Researcher: The target is a bacterial HTH merR-type domain-containing protein: MTQVIPEKLYYRIGEVESITDIPAYVLRYWESEFKLLHPKKNPAGQRLYRKRDVELVLRIKTLLYQERLTLEGAKKRLLAESRGTAQMDLGLKGAALEETLRRLRTRLRALRERLAHDRK

The starting nanobody, numbered sequentially like the target, is: QVKLEESGGGLVQAGRSLRLSCAASEHLSNINLMGWFRQAPGKERESVAVINNLGNFISYADSVKGRFTISRDNAKKTLYLQMNSLKPEDTAVYYCAASSRPDALLTSWGQGTQVTVSS

A model of the two together, with the target as the first chain:
């Protein structure tokens, strides 16, 4: 069982496109629209995404594609989540959140496998 | 939803210029992202140039930077692609595309216009 995001320090935009299924031109557009998404550039001008940047792309994808938020709604939601994450990083809730997300992923995988098993 | 109609394609000698036009059925200010895409025989469709509704975000494919220029004329509801210093590798069907969604999912595509660059 593998995570969607491979273990690397930095990802090039083509790798992010492969991981997230978001075209590179959309990734560049989202950089211009979402201030929290700002990967660094190397001296050659190539974007270097950290794991956190890739996770943010996946979150933006969920907000826009699955939750169908407007651009402004997604920006507001993402900012509120960033503030909540920072508060949890300061407090006792960071580990609990991470464990909750792991449990949810486990439950969703188990449900999907059950549904697949029940199909004829 | 938005209807798109390309024009300006044709046969052109390498090194020369061509300008593509894309007429839209609605105001461009209502279109979050527009762009030009191309597909050569046996290849996947690729992004050539995209521009946002304000015109303050523009992105080009590396292969066309410095040679191609995307622009819009809101009064005419028209998107342009100026193609200079054309190469045989630029030969493709060129498509105009638009999205009215912030996710930049392109929901409308033109029929395409053939551009053929002779060596």
């Amino acid at each position: 069982m593998t995570q969607v995001i491979p273990e690397k320090l930095y990802y090039r935009i083509g790798e992010v496109e492969s991981i997230t299924d978001i075209p590179a031109y959309v990734l560049r557009y989202w950089e211009s629209e979402f201030k929290l998404l700002h990967p660094k550039k190397n001296p050659a001008g190539q974007r270097l995404y950290r794991k956190r940047d890739v996770e943010l792309v996946l979150r933006i994808k969920t907000l826009l594609y699955q939750e169908r938020l407007t651009l402004e709604g997604a920006k507001k939601r993402l900012l509120a989540e960033s503030r909540g994450t920072a508060q949890m990083d300061l407090g006792l809730k960071g580990a609990a959140l991470e464990e909750t997300l792991r449990r949810l992923r486990t439950r969703l995988r188990a449900l999907r496998e059950r549904l697949a098993h029940d199909r004829k | 939803q938005v209807k798109l109609e390309e024009s300006g394609g044709g046969l052109v000698q390498a090194g020369r210029s061509l300008r593509l036009s894309c007429a839209a059925s609605e105001h461009l200010s209502n279109i979050n992202l527009m762009g030009w895409f191309r597909q050569a025989p046996g290849k996947e469709r690729e992004s050539v140039a995209v521009i946002n509704n304000l015109g303050n975000f523009i992105s080009y494919a590396d292969s066309v930077k410095g040679r191609f220029t995307i622009s819009r004329d809101n009064a005419k509801k028209t998107l342009y692609l100026q193609m200079n210093s054309l190469k045989p590798e630029d030969t493709a069907v060129y498509y105009c595309a638009a999205s009215s969604r912030p996710d930049a999912l392109l929901t409308s595509w033109g029929q395409g216009t053939q551009v053929t660059v002779s060596s």

Modeller: Every structure and outcome here is a computed prediction, with no laboratory measurement behind it.

Researcher: Tell me what isoleucine in place of the binder's Pro102, in CDR3, does to predicted affinity.

Modeller: It leaves it about unchanged. Proline rests against the target's Thr70 and Leu71, while isoleucine keeps only Thr70, so the Leu71 contact seems dispensable. The starting nanobody remains the working design.

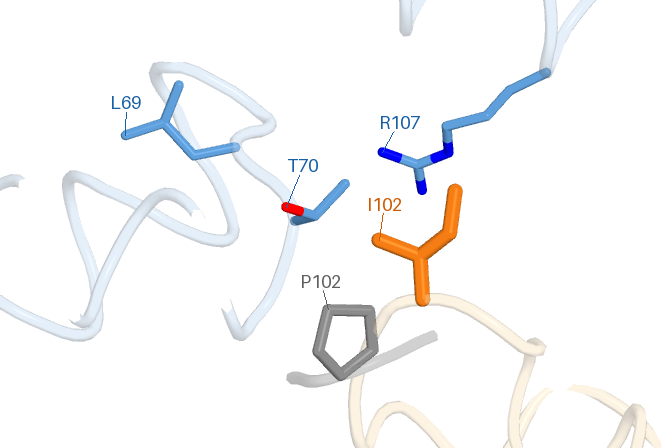
Isoleucine in place of Pro102 near target Leu69, Thr70 and Arg107, with the old side chain gray and overlaid on the new pose, the new one orange and target residues blue. Here and below, any dashes link polar atoms that lie close in one sampled model; the text goes by what most predictions agree on, which may be fewer bonds.

Researcher: Imagine asparagine in place of Pro102 and glycine in place of Ala104. How would predicted affinity compare?

Modeller: It is higher, and this becomes the working design. Asn102 touches only the target's Leu71, and Gly104 just grazes Val26 and Tyr29, where alanine packed. However, binder Asp103 and Leu106 gain backbone hydrogen bonds to target Trp30 and Tyr25, respectively. A more flexible CDR3 may settle closer, though neither replacement can be credited alone.

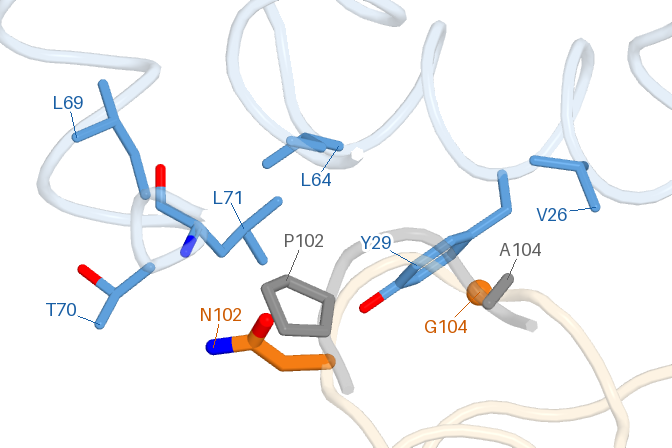
Asparagine at 102 and glycine at 104, with target Val26, Tyr29, Thr70 and Leu71.

Researcher: What are glutamate in place of Asp103 and isoleucine in place of Leu106 likely to do to binding?

Modeller: Little or nothing, by prediction, so neither is kept. Both backbone hydrogen bonds survive, 103 still lies against target Leu64 and Tyr65, and 106 against Tyr25. These conservative replacements preserve charge and hydrophobicity.

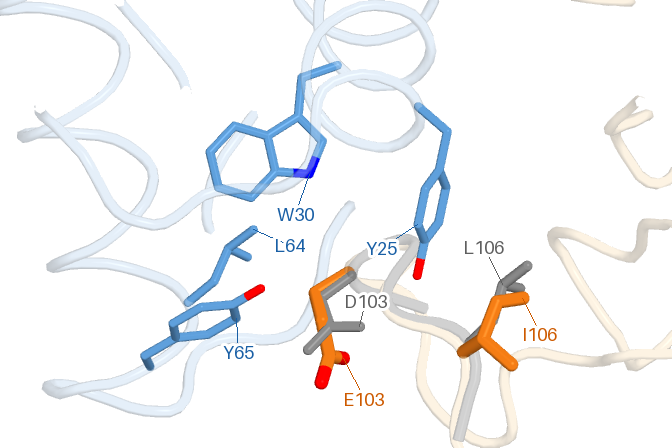
Glutamate at 103 and isoleucine at 106, with target Tyr25, Trp30, Leu64 and Tyr65.

Researcher: True or false: valine in place of Leu33, tyrosine in place of Phe57 and asparagine in place of Asp103 would cost predicted binding.

Modeller: True, so they are dropped. In CDR1, Leu33 spans the target's Tyr25 and Tyr29, but the shorter valine reaches only Tyr29. In CDR2, Phe57 lies against target Arg28, Tyr29 and Ser32, and tyrosine loses Arg28. Asn103 keeps aspartate's contacts, so thinner packing at the other two positions is a plausible cause.

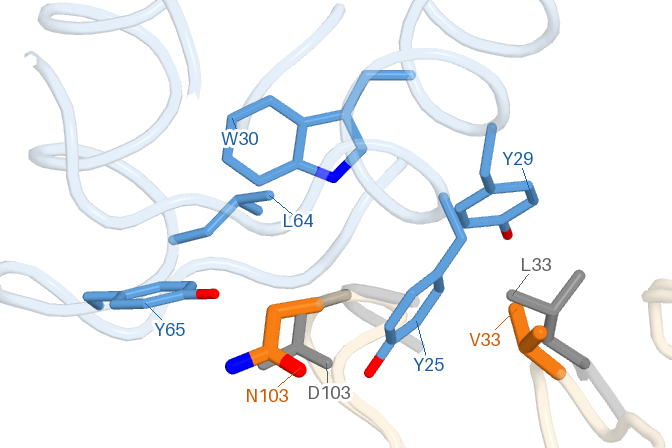
Valine at 33 and asparagine at 103, with target Tyr25, Tyr29, Trp30 and Tyr65.

Researcher: Gain, loss or no change from threonine in place of Phe57, leucine in place of Asn102 and alanine in place of Gly104?

Modeller: A large predicted loss, and the working design stands. The variant cannot be placed reliably on the target, so there are no new contacts to interpret. Removing the ring at 57 is one suspect among three.

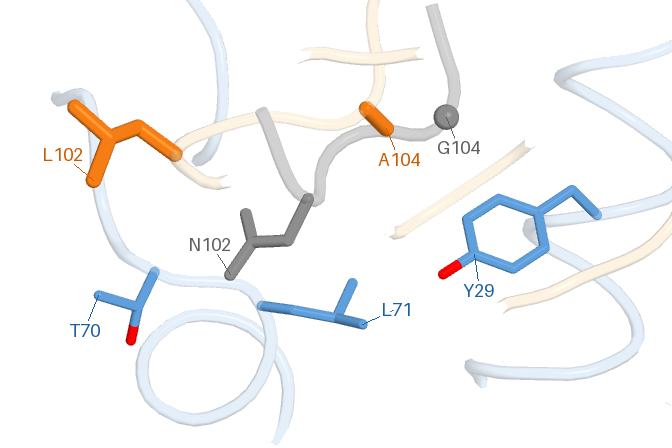
Leucine at 102 and alanine at 104, overlaid on the earlier pose near target Tyr29, Thr70 and Leu71.

Researcher: Tell me how proline in place of Asn102 and leucine in place of Gly104 affect predicted affinity.

Modeller: They lower it and are discarded. Pro102 only brushes target Leu71, Leu104 finds no stable partner, and the backbone hydrogen bonds to target Trp30 and Tyr25 disappear. Leucine may be too bulky where glycine sat, although it is not tested alone.

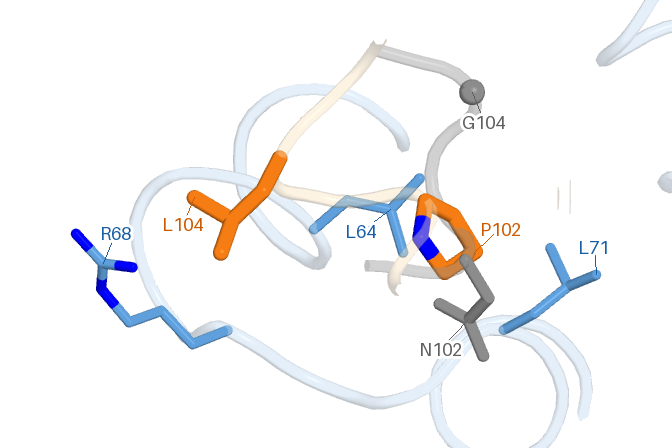
Proline at 102 and leucine at 104 near target Leu64, Arg68 and Leu71, with the old binder overlaid on the new pose.

Researcher: Imagine tryptophan in place of Phe57 and arginine in place of Ser59. How would affinity compare?

Modeller: It is predicted to be much lower, so both are dropped. Tryptophan keeps phenylalanine's partners, but Arg59, also in CDR2, loses serine's hydrogen bond to target Arg28. Binder Ser47 and Val50 also come away from target Tyr25. A positive charge beside Arg28 may be unwelcome, though the larger ring could contribute.

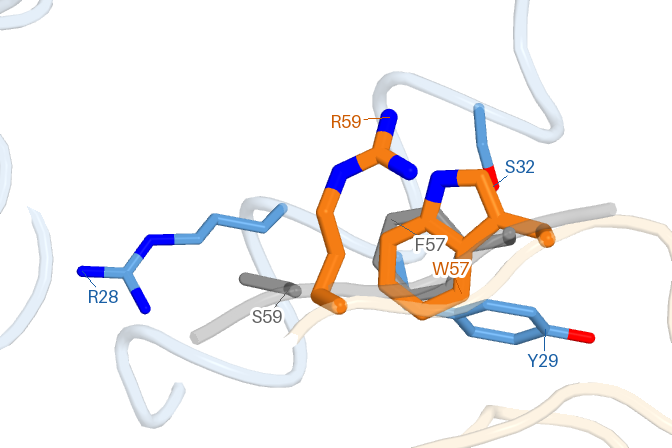
Tryptophan at 57 and arginine at 59, with target Arg28, Tyr29 and Ser32.

Researcher: What is isoleucine in place of Phe57 likely to do?

Modeller: Diminish predicted binding, so phenylalanine stays. Isoleucine makes no lasting contact with the target, and binder Ser47 and Val50 again leave target Tyr25. Hydrophobicity alone seems insufficient here, perhaps because a branched side chain lacks the ring's reach and flat face.

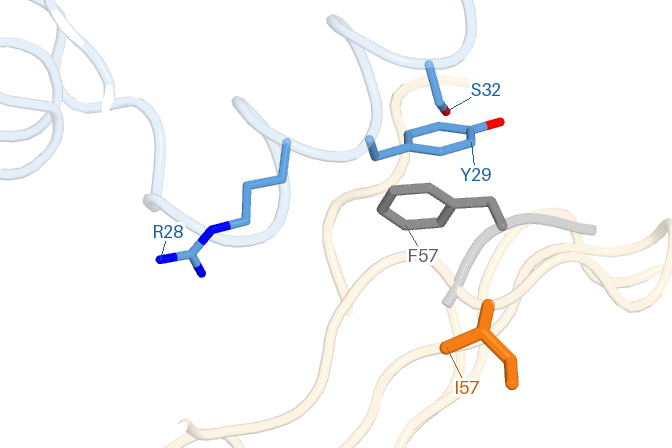
Isoleucine in place of Phe57, with target Arg28, Tyr29 and Ser32.

Researcher: True or false: lysine in place of Ser59 would weaken predicted binding.

Modeller: True, and greatly, so serine stays. The hydrogen bond to target Arg28 goes, and lysine ends up near another positive charge, the target's Arg47. Together with the arginine variant, this suggests that a long, basic side chain suits this patch poorly.

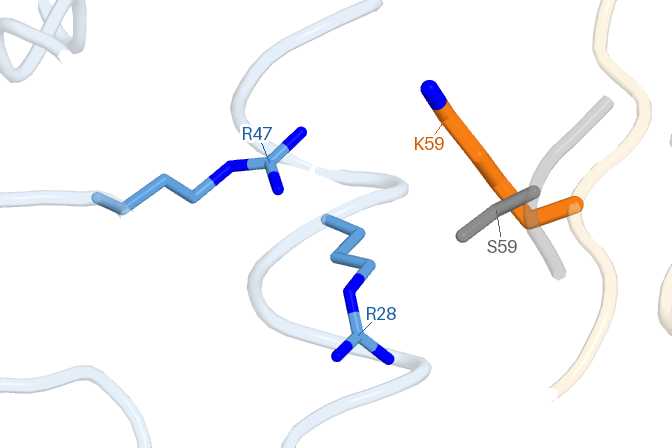
Lysine in place of Ser59, with target Arg28 and Arg47.

Researcher: Gain, loss or no change from alanine in place of Leu33?

Modeller: A large predicted loss, so leucine stays. Alanine holds neither of the target's tyrosines, Tyr25 and Tyr29. A lone methyl group is probably too short to cover those rings.

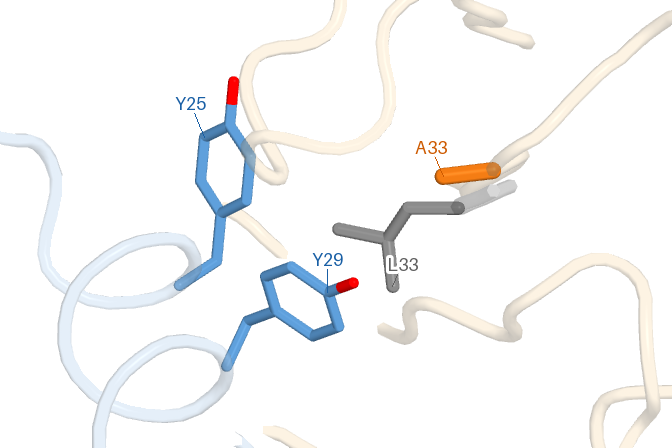
Alanine in place of Leu33, with target Tyr25 and Tyr29.

Researcher: Tell me what phenylalanine in place of Leu33 does to predicted affinity.

Modeller: It lowers it and is not kept. Phenylalanine still meets both tyrosines, so its own contacts do not explain the drop. Binder Arg101 loses a hydrogen bond to the backbone of target Leu64, which might mean the larger ring shifts CDR3.

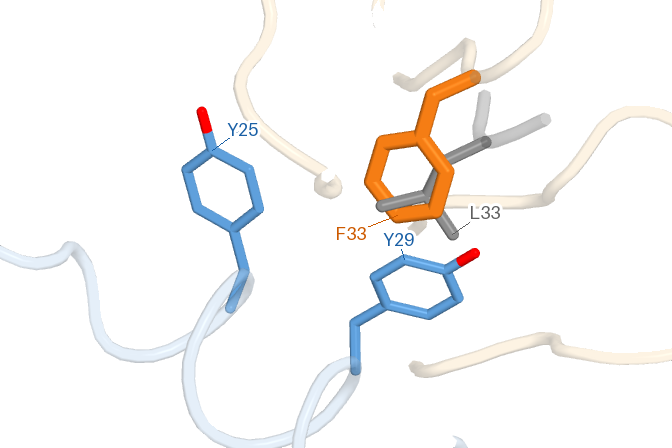
Phenylalanine in place of Leu33, with target Tyr25 and Tyr29.

Researcher: Imagine glutamine in place of Phe57 and asparagine in place of Asp103. How would predicted affinity compare?

Modeller: It is far lower, and both are dropped. Gln57 leaves target Arg28 and Tyr29, touching Ser32 and Glu33 instead, and binder Lys65 comes near the like-charged target Lys41 and Arg47. Asn103 keeps its contacts and adds a backbone hydrogen bond to target Tyr65, so the missing ring is the likelier cause.

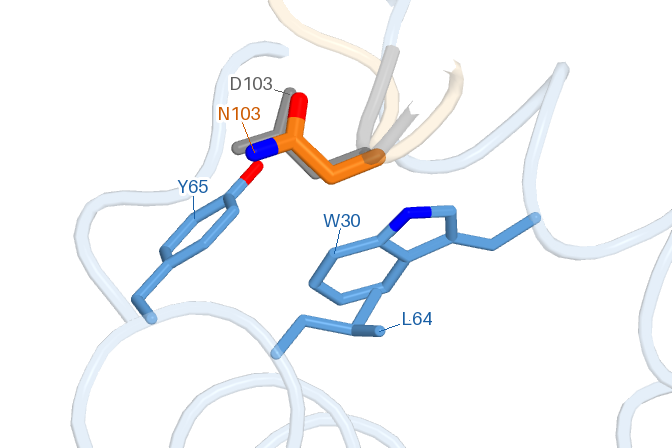
Asparagine in place of Asp103, with target Trp30, Leu64 and Tyr65.

Researcher: What are glycine in place of Leu33, lysine in place of Phe57 and valine in place of Asp103 likely to do?

Modeller: Sharply diminish predicted binding, so none is kept. No dependable binding arrangement emerges. Two hydrophobic side chains that meet target Tyr29 vanish together, which could be enough, leaving valine's effect unknown.

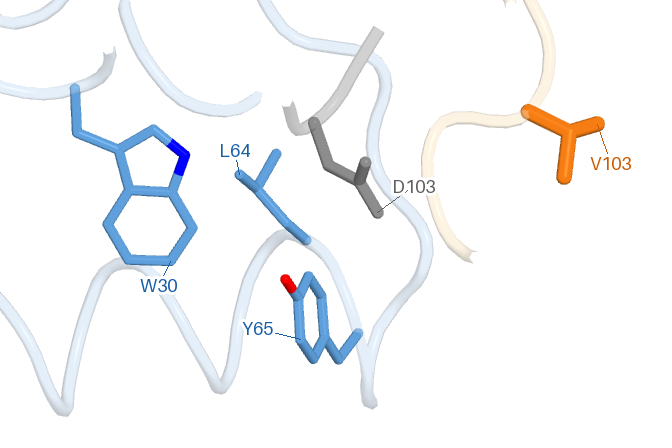
Valine in place of Asp103, overlaid on the earlier pose near target Trp30, Leu64 and Tyr65.

Researcher: True or false: leucine in place of Phe57 would cost predicted binding.

Modeller: True, a great deal, so the working design stands. Leucine retains target Ser32 but loses Arg28 and Tyr29. As with isoleucine, an aliphatic group seems unable to match a ring lying against arginine and tyrosine.

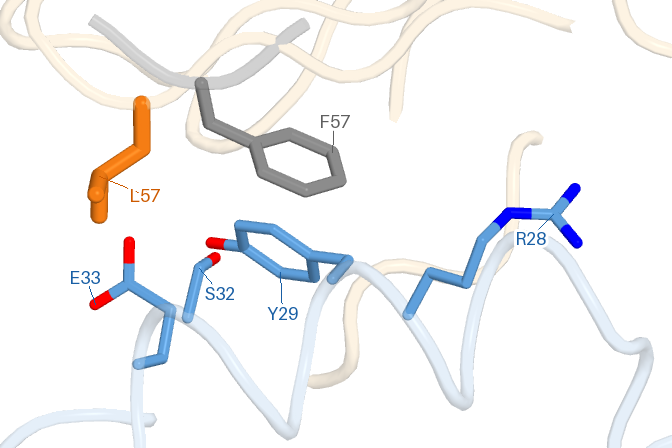
Leucine in place of Phe57, with target Arg28, Tyr29, Ser32 and Glu33.

Researcher: Gain, loss or no change from proline in place of Leu106?

Modeller: A predicted loss, so it is discarded. Leucine both packs against target Tyr25 and hydrogen-bonds to it through the backbone, whereas proline hardly reaches it. Proline's compact ring and missing backbone NH could account for both losses.

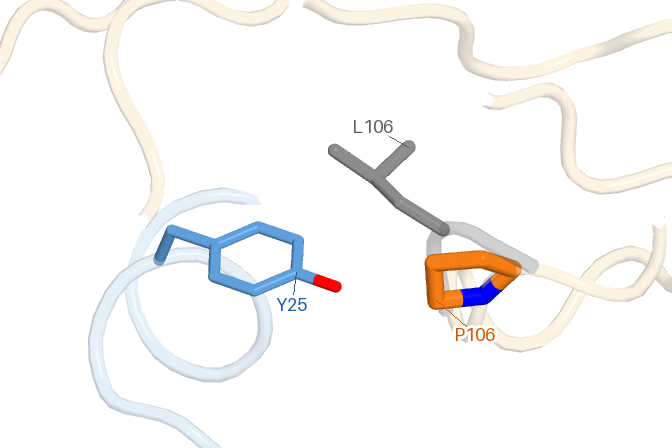
Proline in place of Leu106, with target Tyr25.

Researcher: Tell me what glutamine in place of Leu33 and asparagine in place of Asp103 do to predicted affinity.

Modeller: They lower it greatly and are dropped. Gln33 keeps target Tyr29 but loses Tyr25, while Asn103 preserves aspartate's contacts. A polar amide probably fits poorly against the two rings, though this pair does not isolate it.

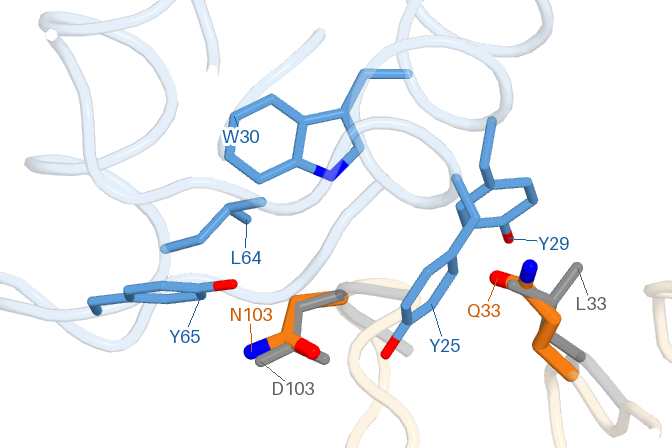
Glutamine at 33 and asparagine at 103, with target Tyr25, Tyr29, Trp30 and Tyr65.

Researcher: Imagine asparagine in place of Val50, in CDR2. How would predicted affinity compare?

Modeller: It is comparable, so valine stays. Asparagine also rests against target Tyr25, although binder Asp103 loses touch with target Leu64. This position appears to tolerate a small polar side chain.

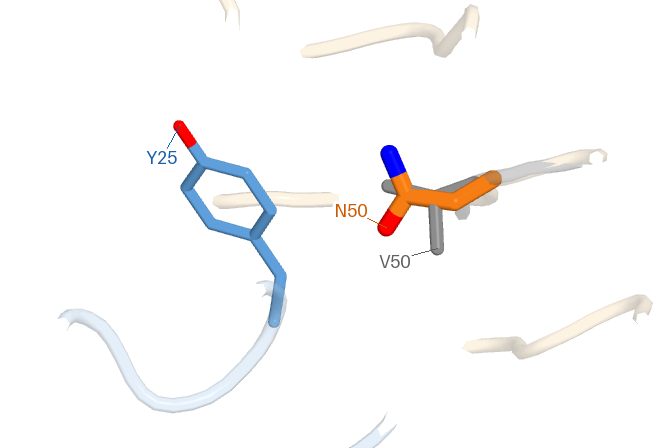
Asparagine in place of Val50, with target Tyr25.

Researcher: What are proline in place of Asn102, threonine in place of Asp103 and glutamate in place of Leu105 likely to do?

Modeller: Enhance predicted binding, and all three enter the working design. Leu105 packed against target Pro23, whereas glutamate hydrogen-bonds to target Tyr65. Thr103 keeps the backbone bond to Trp30 and the packing against Leu64 and Tyr65, while Pro102 only skims Leu71 and its surroundings. The new hydrogen bond may help, but the three effects cannot be separated.

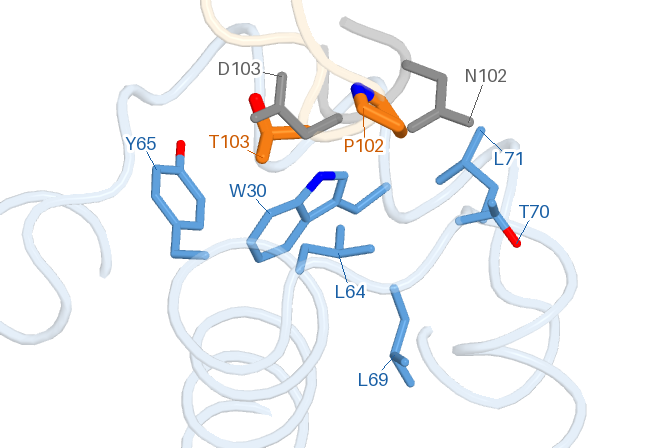
Proline at 102 and threonine at 103, with target Trp30, Leu64, Tyr65 and Leu71.

Researcher: True or false: methionine in place of Leu106 would cost predicted binding.

Modeller: False; predicted binding improves, and methionine is kept. It retains leucine's packing and backbone hydrogen bond with target Tyr25. Meanwhile, binder Pro102 settles against target Thr70, and binder Glu105 against target Pro23. The flexible, unbranched side chain may let the loop seat better.

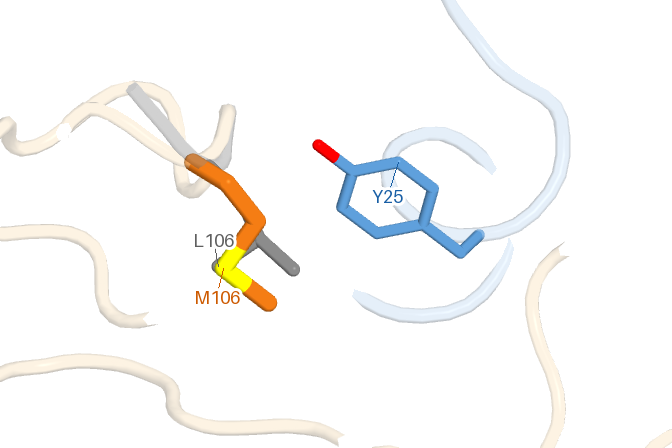
Methionine in place of Leu106, with target Tyr25.

Researcher: Which design is best overall?

Modeller: The one from that last step, predicted to bind far better than the start, with a confidently modelled interface. It differs by Thr103, Gly104, Glu105 and Met106, all in CDR3: QVKLEESGGGLVQAGRSLRLSCAASEHLSNINLMGWFRQAPGKERESVAVINNLGNFISYADSVKGRFTISRDNAKKTLYLQMNSLKPEDTAVYYCAASSRPTGEMTSWGQGTQVTVSS

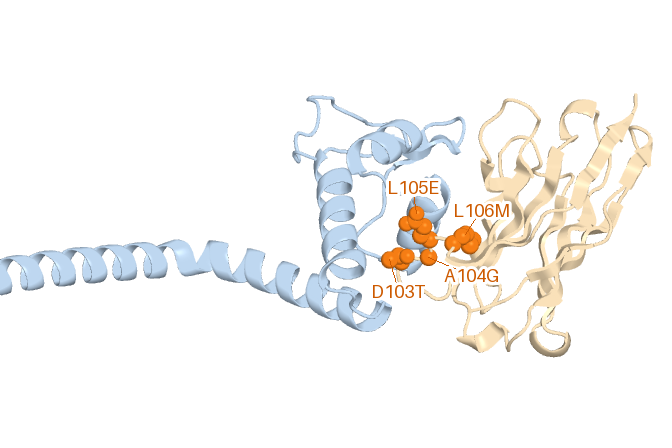
The final complex, with the target pale blue, the binder pale orange and side chains that differ from the start as orange spheres.

Researcher: What does this target want from a binder?

Modeller: The predictions favor close packing around the target's helical Tyr25 and Tyr29. Binder Leu33 bridges both, and smaller, larger and polar alternatives all appear in poorer designs. Binder Phe37, Ser47 and Val50 help surround Tyr25. Position 57 favors phenylalanine, lying against target Arg28, Tyr29 and Ser32.

In CDR3, they favor backbone hydrogen bonds from 103 to target Trp30 and from 106 to target Tyr25, with glycine at 104 and a flexible hydrophobic methionine at 106. Thr103 against target Leu64 and Tyr65, and Glu105 bonding to Tyr65, are favored as part of a combination. Positions 50 and 102 look more tolerant.

The predictions argue against aliphatic or polar side chains at 57, positive charge at 59 near the target's arginines, proline at 106 and, less certainly, bulk at 104.